# Designing a minibinder against a DUF3297 family protein

The target is a DUF3297 family protein from *Ideonella*, possibly shown here as a single domain. The binder is a 93-residue minibinder. Every structure and every outcome below was computed with a prediction model; none was measured.

Target sequence: MTEATTRPELPDHLSTDPKSPFYNAQVFEHDIGIRFNGNERRDVAEYCVSEGWIKVPVGNKVDRKGQPLLIKLKGPVEAYYL

Starting design: GDKEEDFRELKEIIIAIANEFLQELRETSSASFRANLIANFREAVYEVVEDNGFEDEIKSEEERREFRRFIRRLIRAIGRIFEAYLELRERNQ

Computed backbone of the complex, before any changes:
Amino acid sequence: MTEATTRPELPDHLSTDPKSPFYNAQVFEHDIGIRFNGNERRDVAEYCVSEGWIKVPVGNKVDRKGQPLLIKLKGPVEAYYL
Amino acid sequence: GDKEEDFRELKEIIIAIANEFLQELRETSSASFRANLIANFREAVYEVVEDNGFEDEIKSEEERREFRRFIRRLIRAIGRIFEAYLELRERNQ
């Protein structure tokens, strides 16, 4: 259903990891903003609005897969297209 | 040995997580974030420990208890720092 010129509704749960079931290539054809606890963050790797959390990298630490180590921060989340 | 290196690596990661929480705390006015700071920090640490297999190489129950005690003590120490920071912040308002 989705085309390059159509902008899907932002999902409740979205991940930047292509291997995640919450990855959505159509959404990532567009620039996305995240507001967490009322402040914009540009380092968000995954979010869930209904559960109220984001995942962000922890410094320069990596996980055992060599990917940025992520932690969950809990709080109000707002996602929007830029 | 390997265990000492794993403890050091985990300590550095836990401190890095604490710094992320402190940075968010400095930038937010969210009362909910402040009220749940220590609990959410603890949850984030244990999630990282589990997701990254820090206990996978531990074969002795005694070593696992030592590992868990180390984590718990570090989380408590950092939690006291969080409490001191929050108390100081309220006095300066």

The starting design laid two helices and the loop between them across a strand-rich face of the target. From helix 1, Ile17 and Phe21 covered a greasy patch around the target's Val58, Ile71 and Leu73. Around that patch the target is rich in positive charge, and the binder met it with acids: Glu12 paired with Lys61, Glu20 and Glu24 with Arg41, and Glu43 on helix 2 with Lys74. Asn52, near the end of helix 2, reached the loop at Asp63 and Arg64.

In each trial, replacements were made in the working design, meaning the best design so far by prediction.

## Trial 1: N40L and E43A

Both positions are on helix 2, facing the target's Lys74. Asn40 rested against that lysine, and Glu43 formed a salt bridge with it.

Shown here is the binder carrying N40L and E43A, which was predicted to underperform the working design, so neither replacement was kept. Leu40 still lay against Lys74, but Ala43 had no lasting contact, and Phe21 lost its contact with Ile71. A likely reason is that the lysine lost its charge partner, though the two changes were not separated.

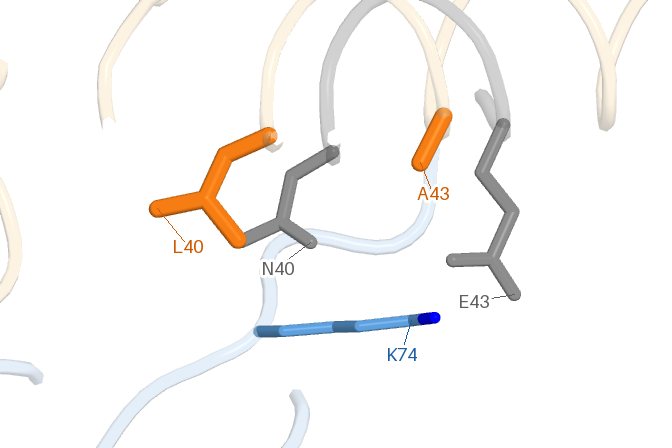
N40L and E43A, with the old side chains in gray, the new ones in orange and the target's Lys74 in blue. Here and below, any dashes link polar atoms that lie close in one sampled model; the discussion ignores those that don't recur across predictions.

## Trial 2: A16G and S30N

Ala16, on helix 1, sat against the target's Lys61. Ser30, in the loop between the helices, sat against Asn37.

With A16G and S30N applied, predicted binding was roughly maintained, and the working design stayed as it was. Gly16 made only faint contact with Val58 and Lys61, while Asn30 added a hydrogen bond to Asn37. The Glu12 salt bridge with Lys61 disappeared. Gains and losses may have offset each other, but the pair cannot show that.

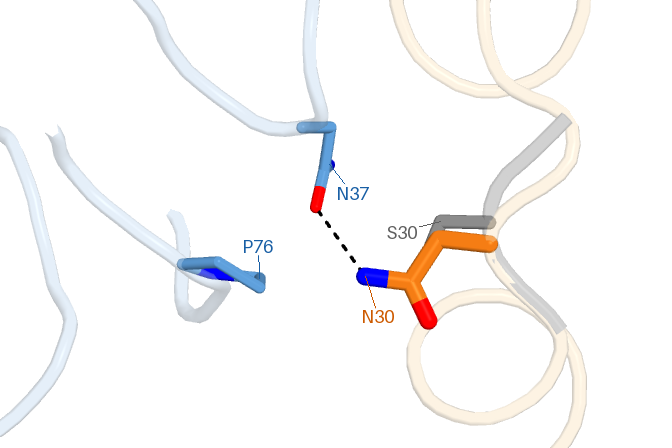
S30N in the loop, with the target's Asn37 and Pro76.

## Trial 3: I13P and E24L

Both residues are on helix 1. Ile13 lay against the target's Lys61 and Leu69. Glu24 touched Phe36, hydrogen-bonded to Asn37 and formed a salt bridge with Arg41.

When I13P and E24L were introduced into the working design, predicted binding was greatly weakened, and both were dropped. Pro13 only grazed Leu69, and Leu24 moved to Leu73, giving up both polar contacts. Proline fits poorly inside a helix and leucine cannot pair with arginine, so either change could have contributed.

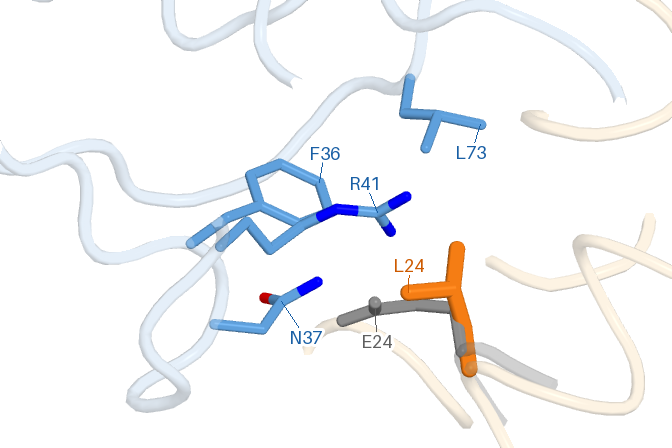
E24L, with the target's Phe36, Asn37, Arg41 and Leu73.

## Trial 4: F33Y and E47M

These positions are on helix 2. Phe33 was only marginally in contact with the target's Asn37 and Lys74, and Glu47 was similarly peripheral to Lys72.

The binder carrying F33Y and E47M was predicted to be worse than the working design, which therefore did not change. Tyr33 kept the same marginal contacts, while Met47 settled against Lys72. More contact did not mean a better prediction here. One possible reason is the loss of a negative charge near a lysine.

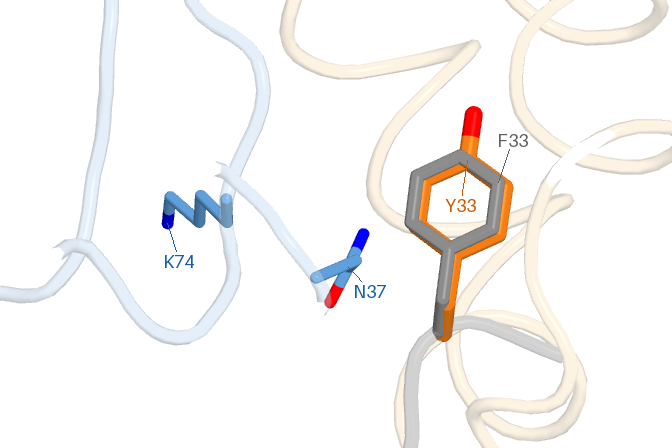
F33Y, with the target's Asn37 and Lys74.

## Trial 5: E20L and E27A

Both are on helix 1. Glu20 paired with the target's Arg41 and lay against Val58 and Ile71. Glu27 hydrogen-bonded to Asn39 through its backbone.

With E20L and E27A applied, binding was predicted to be about the same, and the replacements were not carried forward. Leu20 covered Val56, Val58 and Ile71 but lost the salt bridge. Ala27 kept the backbone hydrogen bond, which does not depend on the side chain. Greasy contact may have compensated for the lost charge pair.

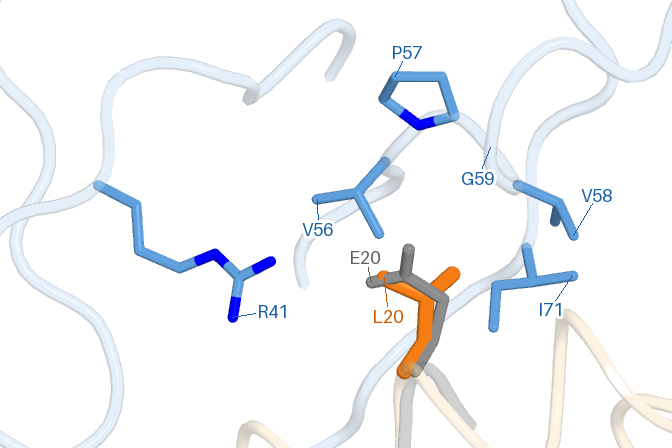
E20L, with the target's Arg41, Val56, Pro57, Val58, Gly59 and Ile71.

## Trial 6: E24Y and E27Y

Helix 1 was changed again, at Glu24, with its contacts to the target's Phe36, Asn37 and Arg41, and at Glu27, with its backbone hydrogen bond to Asn39.

When E24Y and E27Y were introduced, predicted binding was much weaker, and the working design was retained. Tyr24 kept Phe36 and Asn37 but lost the salt bridge with Arg41. Tyr27 was left with a slight contact to Asn39 and no backbone hydrogen bond. The missing charge pair and the bulk at position 27 are both plausible causes.

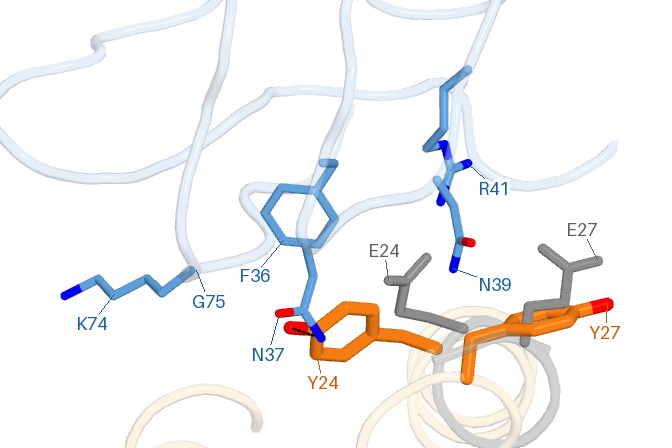
E24Y and E27Y, with the target's Phe36, Asn37, Asn39, Arg41, Lys74 and Gly75.

## Trial 7: I13K and N40D

Ile13, on helix 1, lay against the target's Lys61 and Leu69. Asn40, on helix 2, rested against Lys74.

The binder carrying I13K and N40D was predicted to outperform the working design, and it became the new one. Lys13 stayed against Leu69 and hydrogen-bonded to the backbone of Val62, while Asp40 remained on Lys74. Glu12 lost its salt bridge with Lys61, and Glu20 shifted from Val58 to Val56. An acid beside Lys74 makes sense by charge, and lysine adds a polar contact that isoleucine cannot make. The pair leaves their shares unknown.

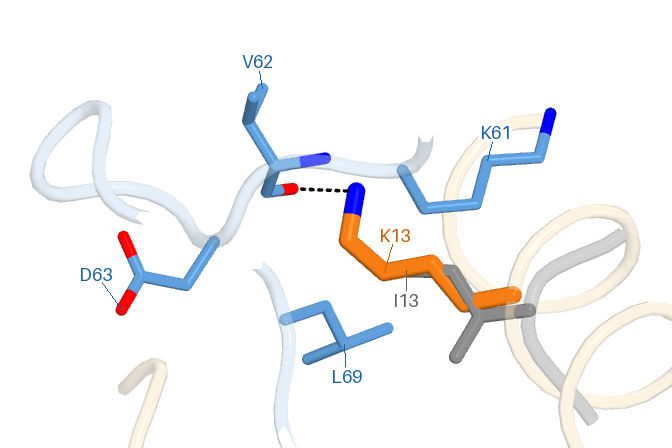
I13K, with the target's Lys61, Val62, Asp63 and Leu69.

## Trial 8: D6E and E12D

Asp6, near the start of helix 1, formed a salt bridge with the target's Arg64. Glu12, further along, now had only slight contact with Lys61.

With D6E and E12D applied, predicted binding was essentially maintained, and the working design was left alone. Glu6 kept the salt bridge, and Asp12 stayed at the edge of Lys61. Both replacements preserved the negative charge, which probably explains the small effect.

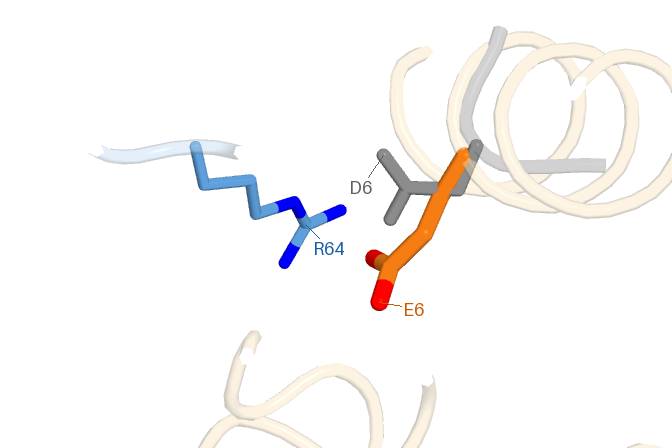
D6E, with the target's Arg64.

## Trial 9: E20V and E27A

Glu20, on helix 1, paired with the target's Arg41 and touched Val56 and Ile71, but also lay near the like-charged Asp43. Glu27 made its backbone hydrogen bond to Asn39.

When E20V and E27A were introduced into the working design, predicted binding improved, and both were carried forward. Val20 lay against Val58, Ile71 and Leu73, and Ala27 kept the backbone hydrogen bond. A nonpolar side chain suits this greasy patch, and Glu24 still paired with Arg41. The gain belongs to the pair, since neither change was tested alone.

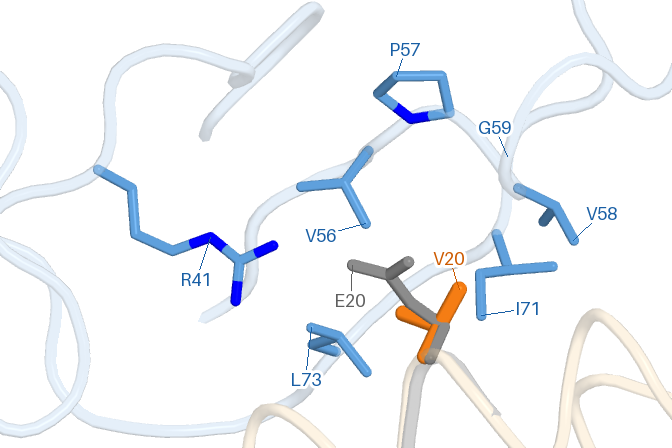
E20V, with the target's Arg41, Val56, Pro57, Val58, Gly59, Ile71 and Leu73.

## Trial 10: E12D and K13Y

On helix 1, Glu12 was in slight contact with the target's Lys61, and Lys13 lay against Leu69.

The binder carrying E12D and K13Y was predicted to match the working design, which was not replaced. Asp12 now formed a salt bridge with Lys61, and Tyr13 both covered Leu69 and hydrogen-bonded to the backbone of Val62. Asn52 lost its contact with Asp63. Tyrosine, like lysine, can combine greasy and polar contact, which may be why it was tolerated.

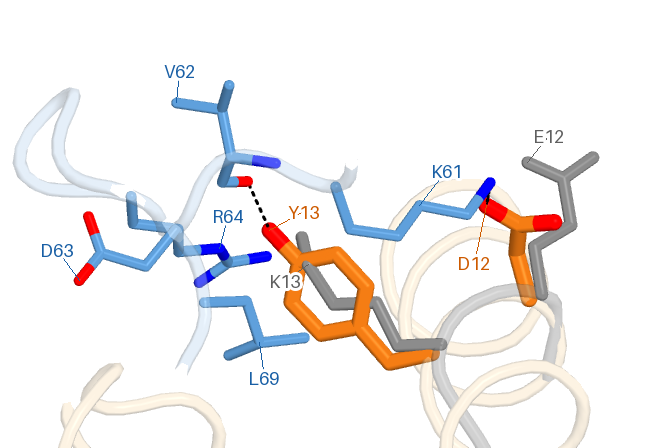
E12D and K13Y, with the target's Lys61, Val62, Asp63, Arg64 and Leu69.

## Trial 11: T28Y and E43K

Thr28, in the loop between the helices, was near the target's Asn37 and Asn39 with little real contact. Glu43, on helix 2, formed a salt bridge with Lys74.

With T28Y and E43K applied, binding was predicted to be sharply reduced, and neither was kept. Tyr28 gained nothing, and Lys43 faced Lys74 with the same charge. Asp6 and Glu9 also lost their salt bridges with Arg64, though Asp56 gained one. Repulsion between the two lysines is a probable contributor.

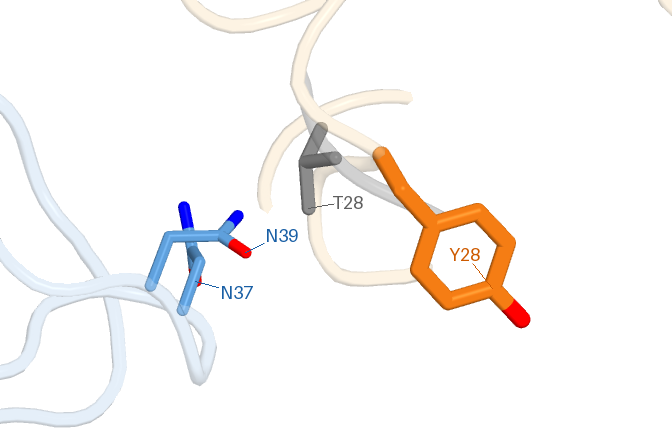
T28Y, with the target's Asn37 and Asn39.

## Trial 12: E24R and F33N

On helix 1, Glu24 held the target's Phe36, Asn37 and Arg41. On helix 2, Phe33 lay at the margin of Asn37 and Lys74.

When E24R and F33N were introduced, predicted binding was greatly weakened, and the working design stood. Arg24 lay against Phe36 and Leu73 and hydrogen-bonded to the backbone of Lys74, while Asn33 lost its contact. Val20 came away from Val58 and Leu73, and Phe21 from Ile71. Placing a positive charge near Arg41, where an acid had been, probably hurt.

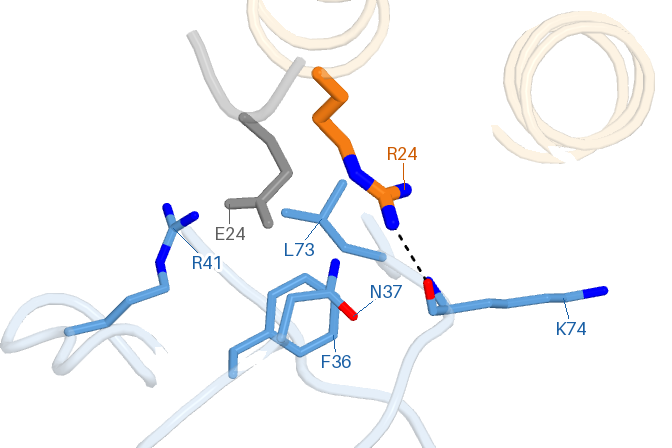
E24R, with the target's Phe36, Asn37, Arg41, Leu73 and Lys74.

## Trial 13: I17R and A27F

Both are on helix 1. Ile17 was buried against the target's Val58 and Ile71, and Ala27 hydrogen-bonded to Asn39 through its backbone.

The binder carrying I17R and A27F was predicted to fall far below the working design, and both were discarded. The model could not place this variant reliably, so its new contacts cannot be read. A charged arginine is a poor match for the greasy patch, though the bulk of Phe27 may also have mattered.

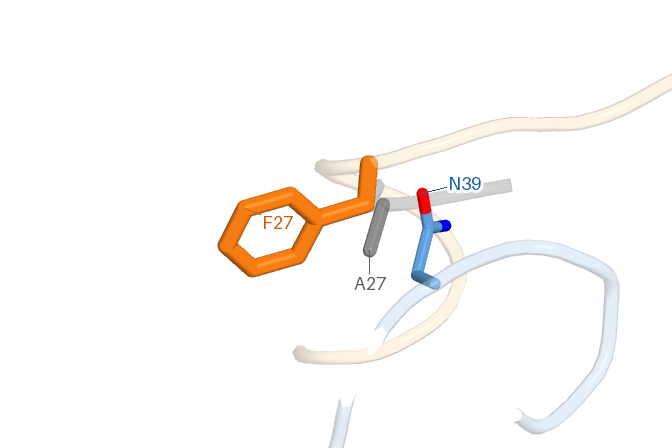
A27F laid onto the earlier design's pose, with the target's Asn39.

## Trial 14: A16S and E43N

Ala16, on helix 1, lay against the target's Lys61. Glu43, on helix 2, formed a salt bridge with Lys74.

With A16S and E43N applied, predicted binding was about unchanged, and the working design was kept. Ser16 held the contact with Lys61, while Asn43 had no lasting contact. The salt bridge at position 43 therefore seems helpful at most, perhaps because Asp40 still placed a negative charge near Lys74.

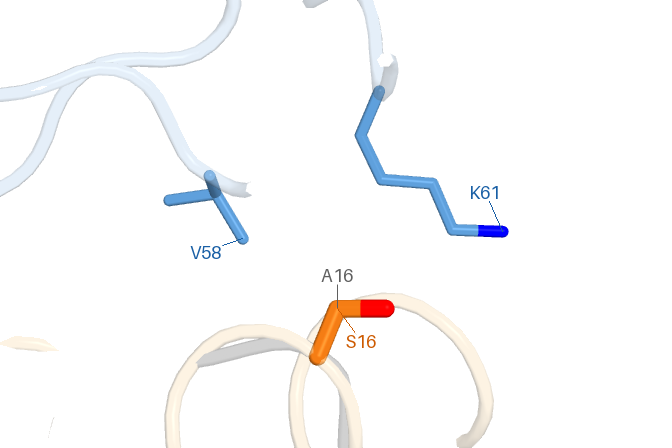
A16S, with the target's Val58 and Lys61.

## Trial 15: E24N and F33L

Glu24, on helix 1, again brought its contacts with the target's Phe36, Asn37 and Arg41, and Phe33, on helix 2, its marginal ones with Asn37 and Lys74.

When E24N and F33L were introduced, predicted binding was weakened, and neither was carried forward. Asn24 hydrogen-bonded to Arg41 and touched Leu73, but lost Phe36 and Asn37. Leu33 was only faintly near Asn37. Asparagine is polar but uncharged, so it probably replaces the salt bridge only in part.

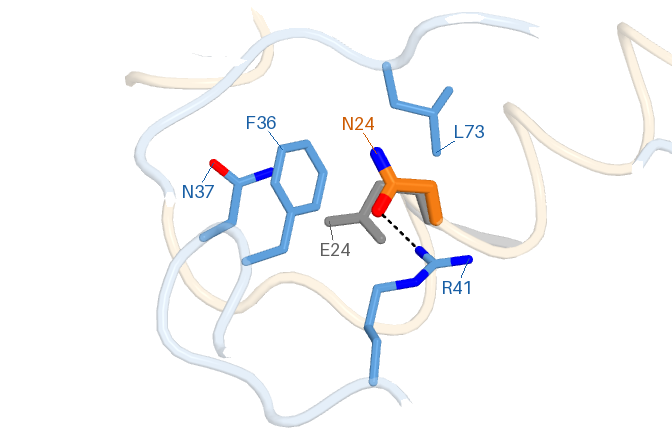
E24N, with the target's Phe36, Asn37, Arg41 and Leu73.

## Trial 16: E24Y and A27L

Both are on helix 1: Glu24, bound to the target's Phe36, Asn37 and Arg41, and Ala27, with its backbone hydrogen bond to Asn39.

The binder carrying E24Y and A27L was predicted to do worse than the working design, which was retained. Tyr24 kept only Phe36. Leu27 preserved the backbone hydrogen bond, and Ser30 gained contact with Asn37, but Val20 lost Leu73. The lost charge pair with Arg41 is again a reasonable suspect.

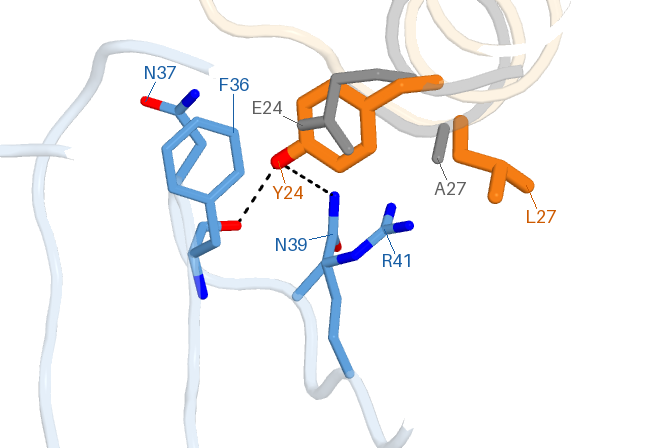
E24Y and A27L, with the target's Phe36, Asn37, Asn39 and Arg41.

## Trial 17: K13N and F33M

Lys13, on helix 1, lay along the target's Leu69. Phe33, on helix 2, was at the margin of Asn37 and Lys74.

With K13N and F33M applied, binding was predicted to be reduced, and both were dropped. Asn13 still touched Leu69, and Glu12 regained its salt bridge with Lys61. Met33 had no lasting contact, and Glu24 lost its hydrogen bond to Asn37. Asparagine's shorter side chain may cover Leu69 less well, but the contacts do not settle the cause.

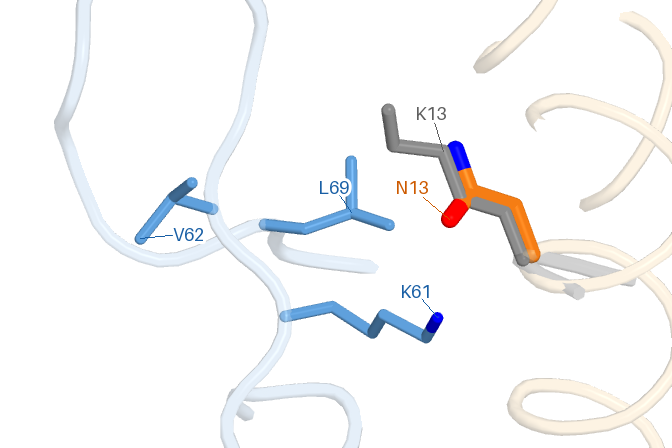
K13N, with the target's Lys61, Val62 and Leu69.

## Trial 18: I17R and D40R

Ile17, on helix 1, was buried against the target's Val58 and Ile71. Asp40, on helix 2, lay against Lys74.

When I17R and D40R were introduced, predicted binding was drastically weakened, and the working design was unchanged. Once more the model gave no trustworthy placement, so the contacts are unknown. Both replacements look unfavorable by charge: one puts arginine in a greasy patch, the other puts it beside a lysine.

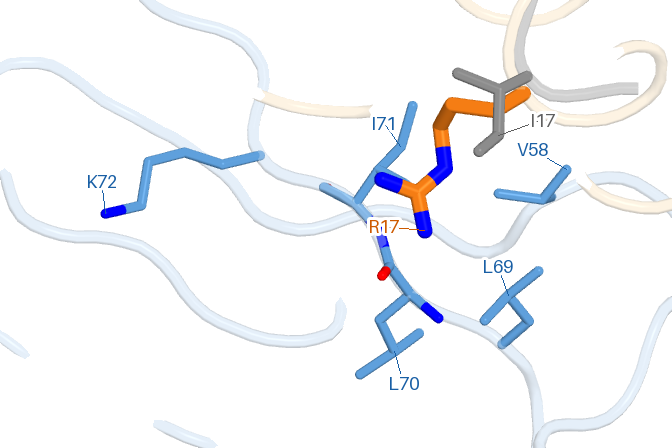
I17R laid onto the earlier design's pose, with the target's Val58, Leu69, Leu70, Ile71 and Lys72.

## Trial 19: K13R and F54Y

Lys13, on helix 1, lay against the target's Leu69. Phe54, in the loop after helix 2, covered Arg64.

The binder carrying K13R and F54Y was predicted to match the working design, so no replacement was adopted. Arg13 touched Asp63 and Leu69 and hydrogen-bonded to the backbone of Val62. Tyr54 had only slight contact with Arg64, and Asn52 lost Asp63. Arginine keeps lysine's charge and length, which fits the small effect.

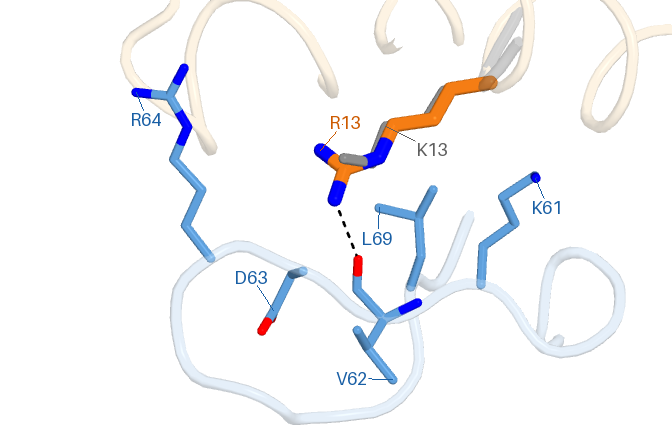
K13R, with the target's Lys61, Val62, Asp63, Arg64 and Leu69.

## The final design

The best design by prediction was the one from trial 9. It carries I13K, E20V, E27A and N40D, and was predicted to bind far better than the starting design.

Final design: GDKEEDFRELKEKIIAIANVFLQELRATSSASFRANLIADFREAVYEVVEDNGFEDEIKSEEERREFRRFIRRLIRAIGRIFEAYLELRERNQ

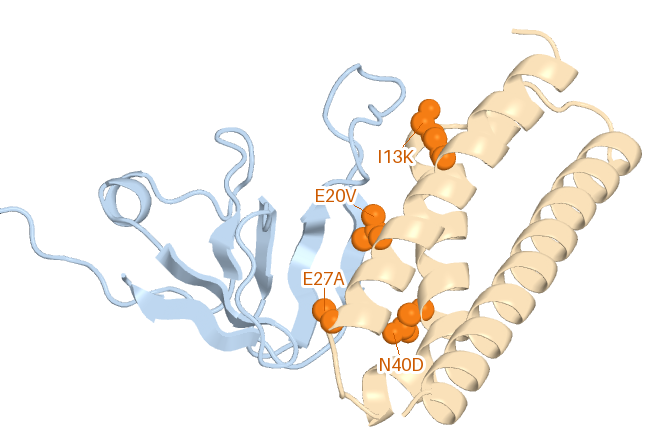
The whole final complex, with the target in pale blue, the binder in pale orange and the side chains that differ from the start as orange spheres.

## What this target wants from a binder

The predictions favor a greasy center surrounded by acids. Ile17, Val20 and Phe21 on helix 1 cover the target's Val58, Ile71 and Leu73. Arginine at position 17 was in two heavily weakened designs, each with a second change, so charge there is best avoided. At position 20, valine was part of an improvement, while leucine, in an earlier background, was part of a neutral pair.

Position 24 should stay glutamate, which reaches Phe36, Asn37 and Arg41 together. Leucine, tyrosine, arginine and asparagine all appeared in weakened designs, though always with a partner change.

Near Lys74, the predictions favor acids at positions 40 and 43. Asparagine at 43 was tolerated alongside A16S, but lysine there, and arginine at 40, belonged to strongly weakened pairs. Asp6 and Glu9 serve Arg64 in the same way, and glutamate works equally well at position 6.

Position 13 favors a long side chain that can cover Leu69 and still make polar contact: lysine, arginine and tyrosine all held up, while proline and asparagine were in weakened pairs. Position 27 works through its backbone, and small alanine suits it; tyrosine, leucine and phenylalanine appeared only in weakened pairs. Phe33 is best left alone, since all four of its replacements were in weakened pairs, although its few contacts do not explain why.